Mutations in a minibinder against Putative domain 1

The target is Putative domain 1, from Alphaproteobacteria.

Target sequence: MTDAPEEDGRTRAAHQFIAALPHCRALSMRVERLGEGEAEISMPWAEDLVGDPRTGVIHGGVISTLMDTTGGAAVLSHETGALATATMDLRIDYMRGATPHHRITARATCFHVTRAVAFVRAEAFDEDAERGPVAVANGAFTLERGA

Starting binder sequence: HYEIEYARLPAGSADEALAQARRIARELSGEDDVSENVIANNPGYAMAGLRAGRVRVFLYYDRPAGIAHFLILR

All structures and binding outcomes described here are computed by a prediction model, and none is measured.

Problem: What happens when the binder's first strand is mutated from Y to F at position 6?

Solution: Predicted affinity decreases sharply, so the starting sequence remains the working design. Y6 lies against A13, Q16 and F17 on a target helix, whereas the F6 variant cannot be placed with confidence. Only the hydroxyl is removed, which suggests that it matters, though the contacts do not show why.

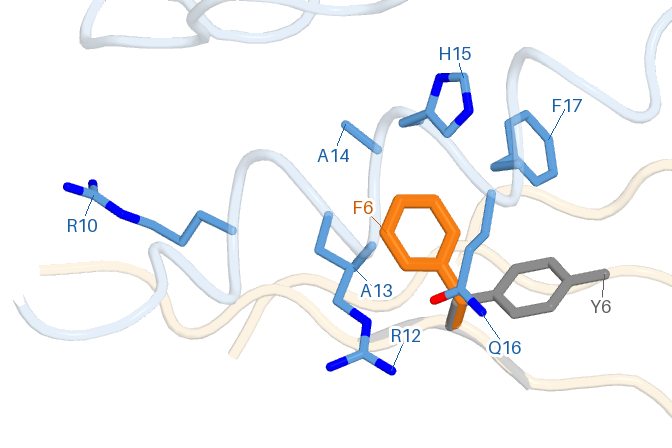
Y to F at position 6, overlaid on the earlier pose, with the old side chain gray, the new one orange and target residues, including A13, Q16 and F17, blue. These views use one predicted model apiece and draw its polar contacts as dashes; the discussion ignores those that don't recur across predictions.

Problem: How does Y to L at position 2, in the binder's opening loop, fare?

Solution: It is predicted to be tolerated, without a gain, and is not kept. Y2 rests on target S77 and hydrogen-bonds to the backbone of G35 and S77. L2 instead leans on target E36 and makes backbone hydrogen bonds with R10 and E36, apparently an even trade.

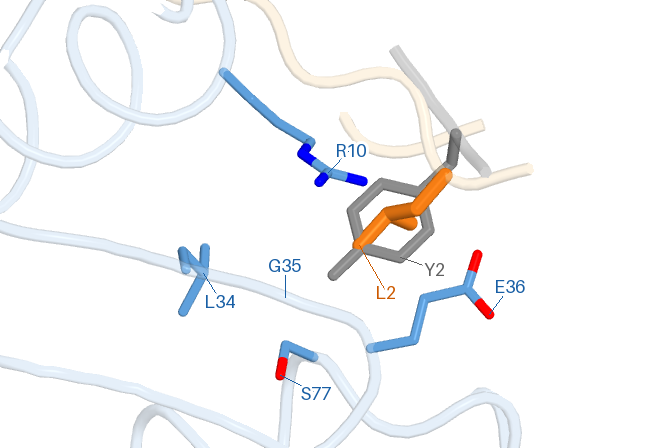
Y to L at position 2, near target R10, G35, E36 and S77.

Problem: What follows from F to W at position 58 and L to I at position 71, in the fourth and fifth strands?

Solution: The variant is a far poorer predicted binder. In the working design, F58 meets target F17, L76 and L83, while L71 covers target A13, A14 and F17. The variant has no reliable placement. A larger ring or a beta-branched side chain may fit this hydrophobic surface badly, but the effects cannot be separated.

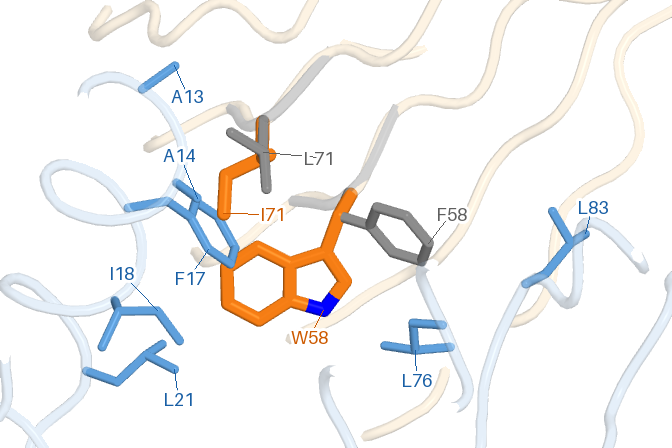
F to W at position 58 and L to I at position 71, overlaid on the earlier pose beside target A14, F17, L76 and L83.

Problem: What about F to T at position 58 with Y to F at position 60, both in the fourth strand?

Solution: Predicted binding is much weaker, and the binder's location becomes uncertain. Threonine is probably too small to cover the hydrophobic patch under F58. Y60, which contacts target F17, A20, L21 and P22, also loses its hydroxyl, so either mutation could be responsible.

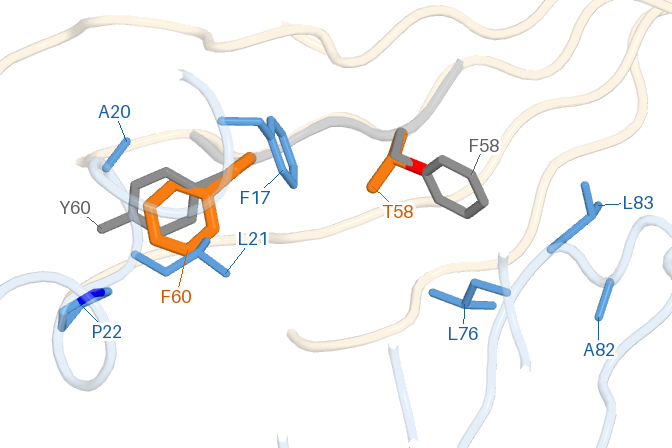
F to T at position 58 and Y to F at position 60, overlaid on the earlier pose near target F17, P22 and L83.

Problem: How does the binder respond to G to M at position 49, in the third strand, with H to R at position 69, in the fifth?

Solution: It is far less likely to bind, by the model. G49 only grazes target L83, and H69 sits on target F17 and A20. No dependable complex emerges with the two longer side chains. Methionine may crowd the interface, or arginine's charge may suit the nonpolar patch poorly.

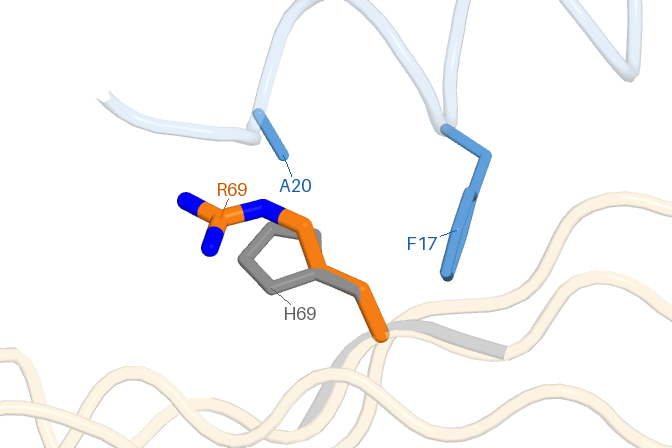
H to R at position 69, overlaid on the earlier pose beside target F17 and A20.

Problem: What is the effect of Y to V at position 6 with L to H at position 71?

Solution: The pair is predicted to be severely damaging, leaving no trustworthy arrangement. Both original residues cover target A13 and F17. Shrinking one and making the other polar plausibly erodes the packing along that helix.

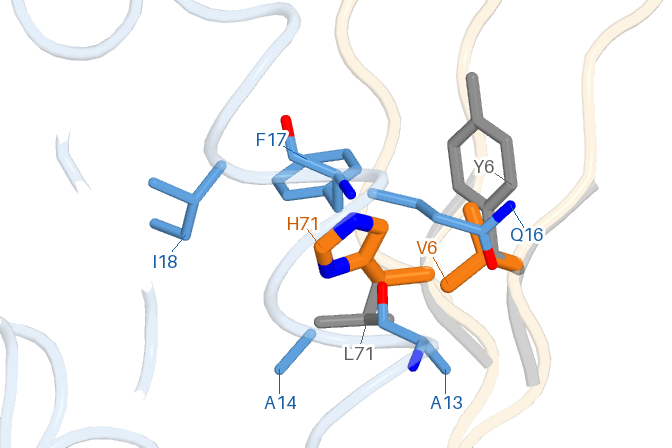
Y to V at position 6 and L to H at position 71, overlaid on the earlier pose near target A13, A14 and F17.

Problem: How do Y to Q at position 6 and Y to F at position 60 perform together?

Solution: Predicted affinity decreases greatly. Both tyrosines touch target F17, and without them the model cannot settle on a binding mode. Glutamine lacks a flat ring for packing, which may be enough to explain the loss, so the cost of F60 itself is unclear.

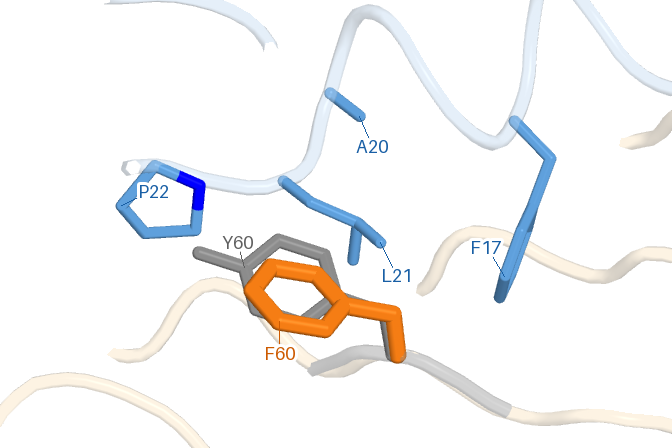
Y to F at position 60, overlaid on the earlier pose by target F17, A20, L21 and P22.

Problem: What results from G to M at position 49 with L to Y at position 71?

Solution: This is a much poorer predicted binder, with no convincing fit. Tyrosine may be too bulky for the space L71 fills against target A13, A14 and F17, although methionine near target L83 could also be to blame.

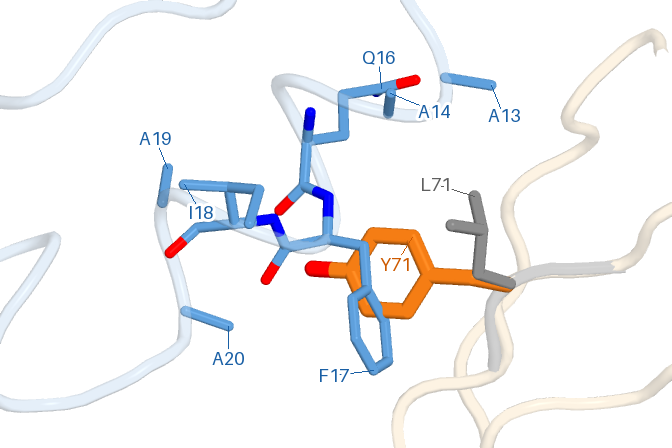
L to Y at position 71, overlaid on the earlier pose against target A13, A14 and F17.

Problem: What does H to S at position 1, the binder's tip, do alongside Y to I at position 6?

Solution: Predicted binding is far weaker. H1 makes a backbone hydrogen bond with target E36, but the variant's contacts are too uncertain to read. Since a backbone bond needs no particular side chain, losing the Y6 ring from the target helix seems the likelier cause.

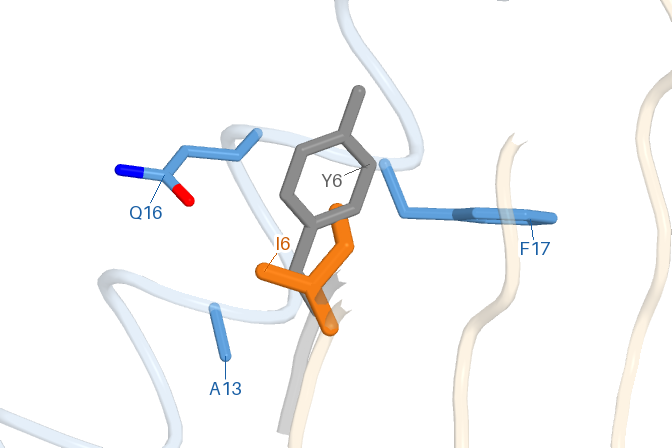
Y to I at position 6, with target A13, Q16 and F17.

Problem: How does Y to W at position 2 combine with F to W at position 70, in the fifth strand?

Solution: Predicted affinity decreases. W2 loses the tyrosine's hydrogen bonds and only skims the target around R10, E36 and S77. Position 70 hardly reaches target F17 with either ring. Binder Y45 and M47 gain contacts with target P22 and L21, respectively, which seemingly fail to compensate.

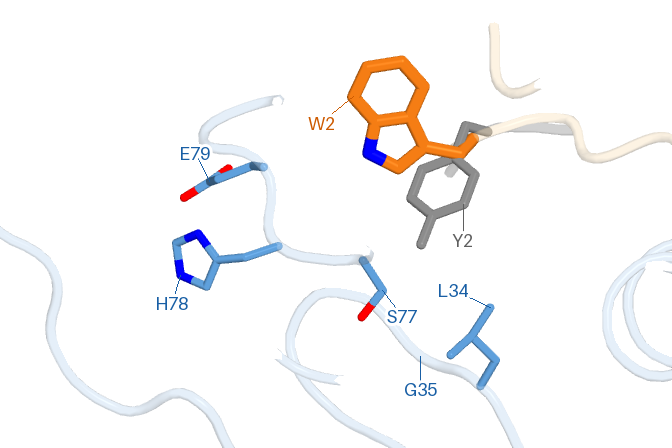
Y to W at position 2, near target G35, S77, H78 and E79.

Problem: What happens with I to V at position 4, in the first strand?

Solution: Predicted affinity is about unchanged, and the working design stays the same. Both side chains touch target R10 and A13, so isoleucine's extra carbon appears dispensable.

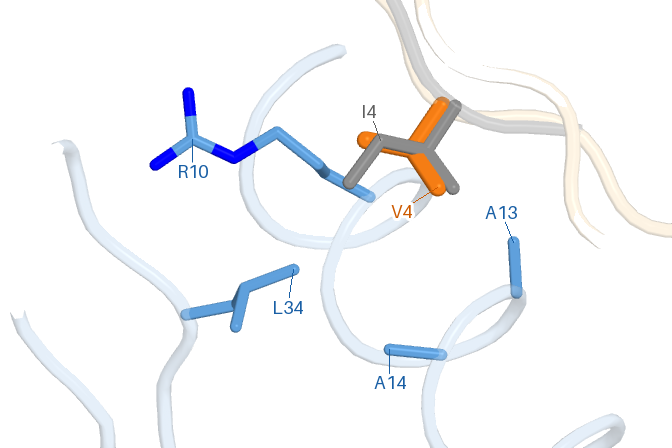
I to V at position 4, beside target R10 and A13.

Problem: What if H to R at position 1 accompanies I to V at position 4?

Solution: The pair is predicted to be tolerated but no better, and is set aside. V4 retains its contacts with target R10 and A13. R1 loses the backbone bond to target E36 and brings a positive charge close to target R10, with no evident net cost.

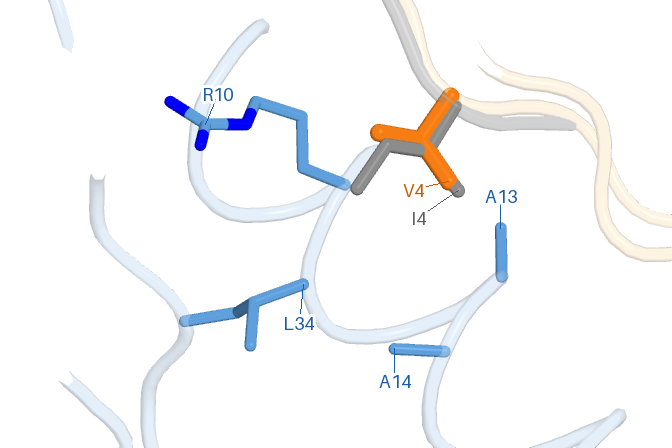
I to V at position 4, with target R10, A13, A14 and L34.

Problem: What if H to S at position 1 accompanies I to V at position 4?

Solution: This variant is a better predicted binder and becomes the working design. S1 keeps the backbone bond to target E36, and V4 still meets target R10 and A13. Valine alone is neutral, which points to serine, at least in this pairing. The contacts at these two positions do not explain the gain.

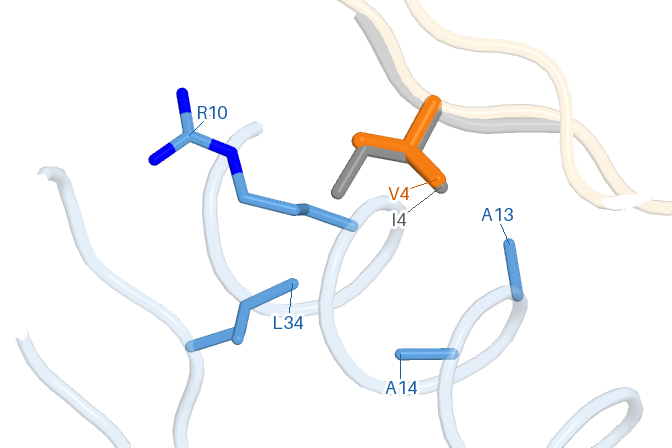
I to V at position 4, near target R10, A13 and L34.

Problem: With S1 and V4 in place, how does G to W at position 49 fare?

Solution: Predicted binding is weaker, so glycine stays. Tryptophan adds packing against target L83 and E144, but binder S1 loses its bond to target E36, and binder Y2 loses contacts with target G35 and E36. Added bulk here may disturb the seating of the opening loop.

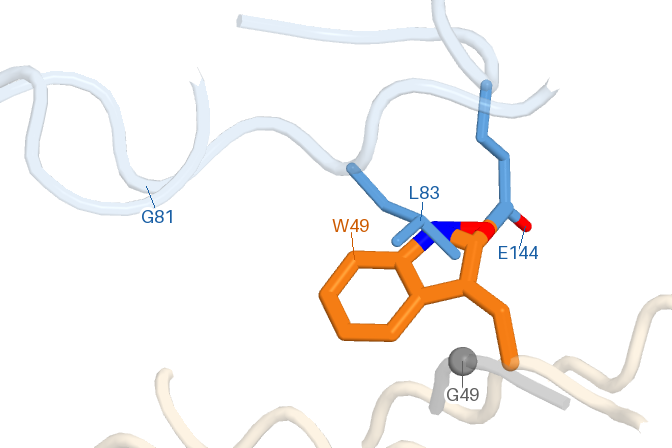
G to W at position 49, beside target G81, L83 and E144.

Problem: What comes of V to P at position 4 with G to A at position 49?

Solution: The variant is much less likely to bind, by the model. P4 only brushes target G9, R10 and A13, and A49 finds no consistent partner. The binder shifts, losing opening-loop contacts with target G35 and E36. Proline lacks a backbone NH and may distort the strand, though alanine could contribute.

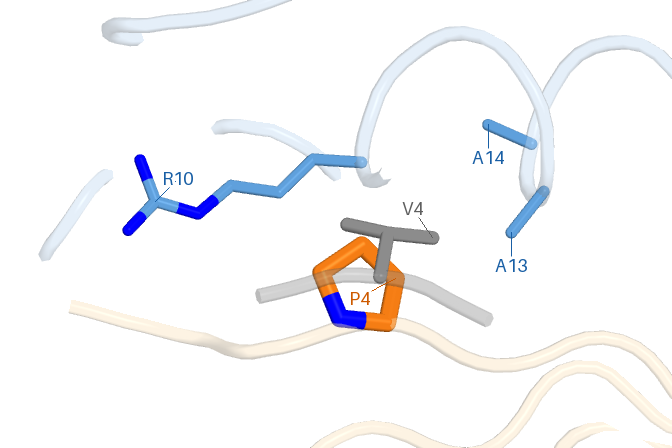
V to P at position 4, near target R10, A13 and A14.

Problem: How does F to H at position 58 affect the working design?

Solution: Predicted affinity decreases, and phenylalanine is retained. Histidine still touches target F17, L76 and L83, and even adds a hydrogen bond to the L83 backbone. That bond probably does not repay the cost of placing a polar ring among hydrophobic side chains.

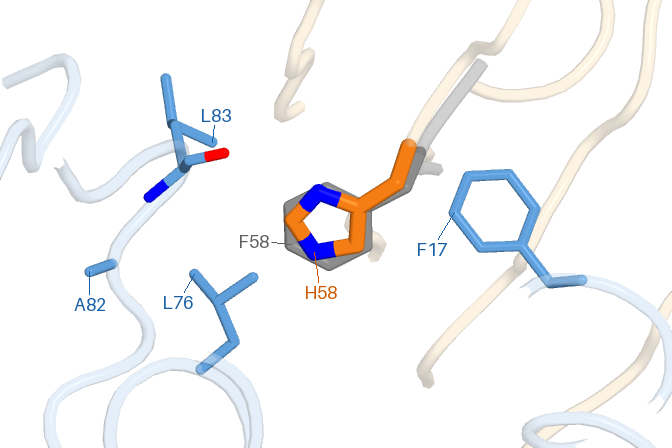
F to H at position 58, among target F17, L76 and L83.

Problem: What does Y to L at position 2 do in a binder carrying S1 and V4?

Solution: It is predicted to be advantageous and joins the working design. Here Y2 already lies against target R10 and E36. Leucine preserves that packing and the backbone bond to R10, while exchanging a bond to target G35 for one to E36. Binder S1 loses its E36 bond, and binder R56 gains one to the backbone of target H78. The same mutation is neutral in the starting design, so its value seems to depend on its neighbours.

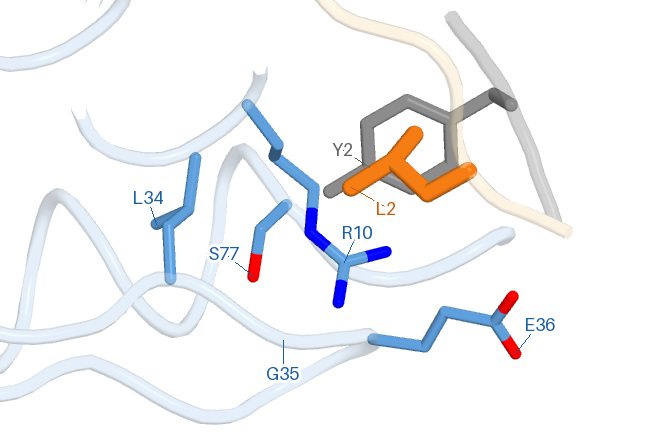
Y to L at position 2, beside target R10, G35 and E36.

Problem: What is the effect of L to F at position 50, in the third strand?

Solution: Predicted binding is much the same, and the mutation is not adopted. Either residue makes only glancing contact with target L83, so the ring likely has little to offer. Binder R56 loses its bond to target H78 without an apparent penalty.

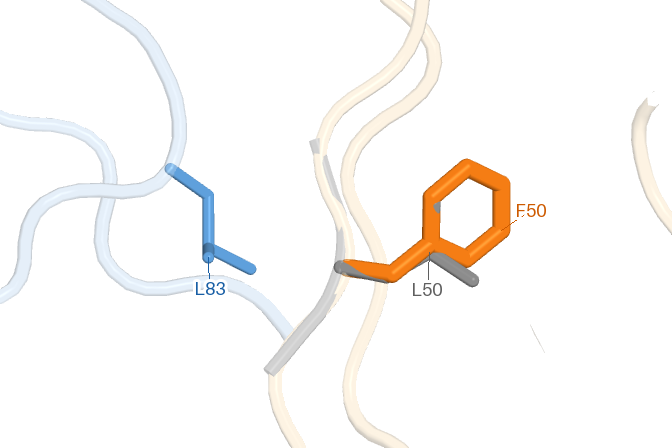
L to F at position 50, near target L83.

Problem: How does N to V at position 37, in the second strand, fare with L to V at position 50?

Solution: Predicted affinity increases, and both mutations are kept. N37 touches target L83 and E144 and hydrogen-bonds to E144. V37 gives up that bond but extends its packing to target A84, while V50 stays at the fringe of L83. Binder S35 now meets target G146, and the bond from binder R56 to target H78 disappears. Valine suits strands and nonpolar surfaces, which may explain the gain, but neither mutation is tested alone.

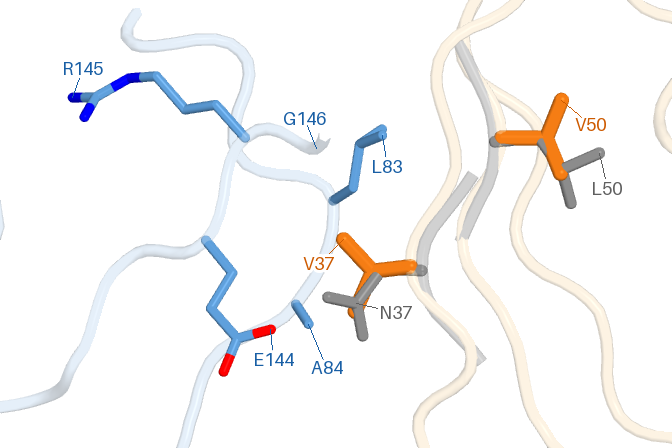
N to V at position 37 and L to V at position 50, with target L83, A84, E144 and G146.

The best design overall carries S1, L2, V4, V37 and V50, and is a far better predicted binder than the start, with a confidently modelled interface.

Final binder sequence: SLEVEYARLPAGSADEALAQARRIARELSGEDDVSEVVIANNPGYAMAGVRAGRVRVFLYYDRPAGIAHFLILR

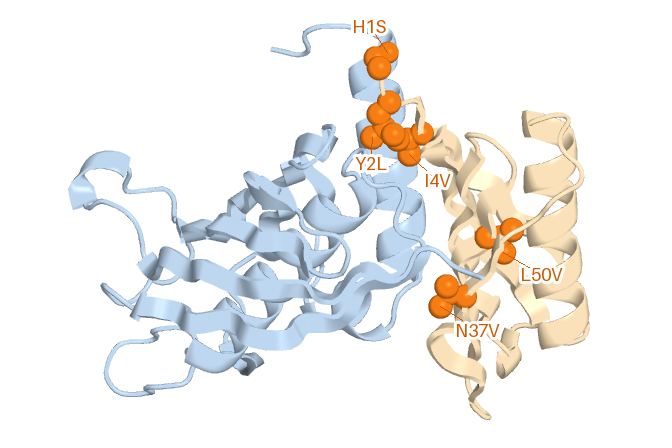
The final complex, with the target pale blue, the binder pale orange and side chains that differ from the start as orange spheres.

The predictions favor a binder whose strands cover the target from A13 to P22 with tyrosines at positions 6 and 60, histidine at 69 and leucine at 71, and which sets phenylalanine at 58 against target L76 and L83. The evidence is clearest for Y6 and F58, since the others are only mutated in pairs. Binder R51 and R56, which hydrogen-bond to the target backbone, and I39, which touches target A84, also contribute contacts but are never varied.

Around this core, the model prefers serine at binder position 1, leucine at 2 and a small aliphatic residue at 4, near target R10 and E36, along with paired valines at 37 and 50 near target L83. It disfavors replacing Y6, even with phenylalanine, putting a polar residue at 58, or adding bulk at 49. Proline at 4 and tryptophan at 2 or 58 also call for caution, although each appears only alongside another mutation.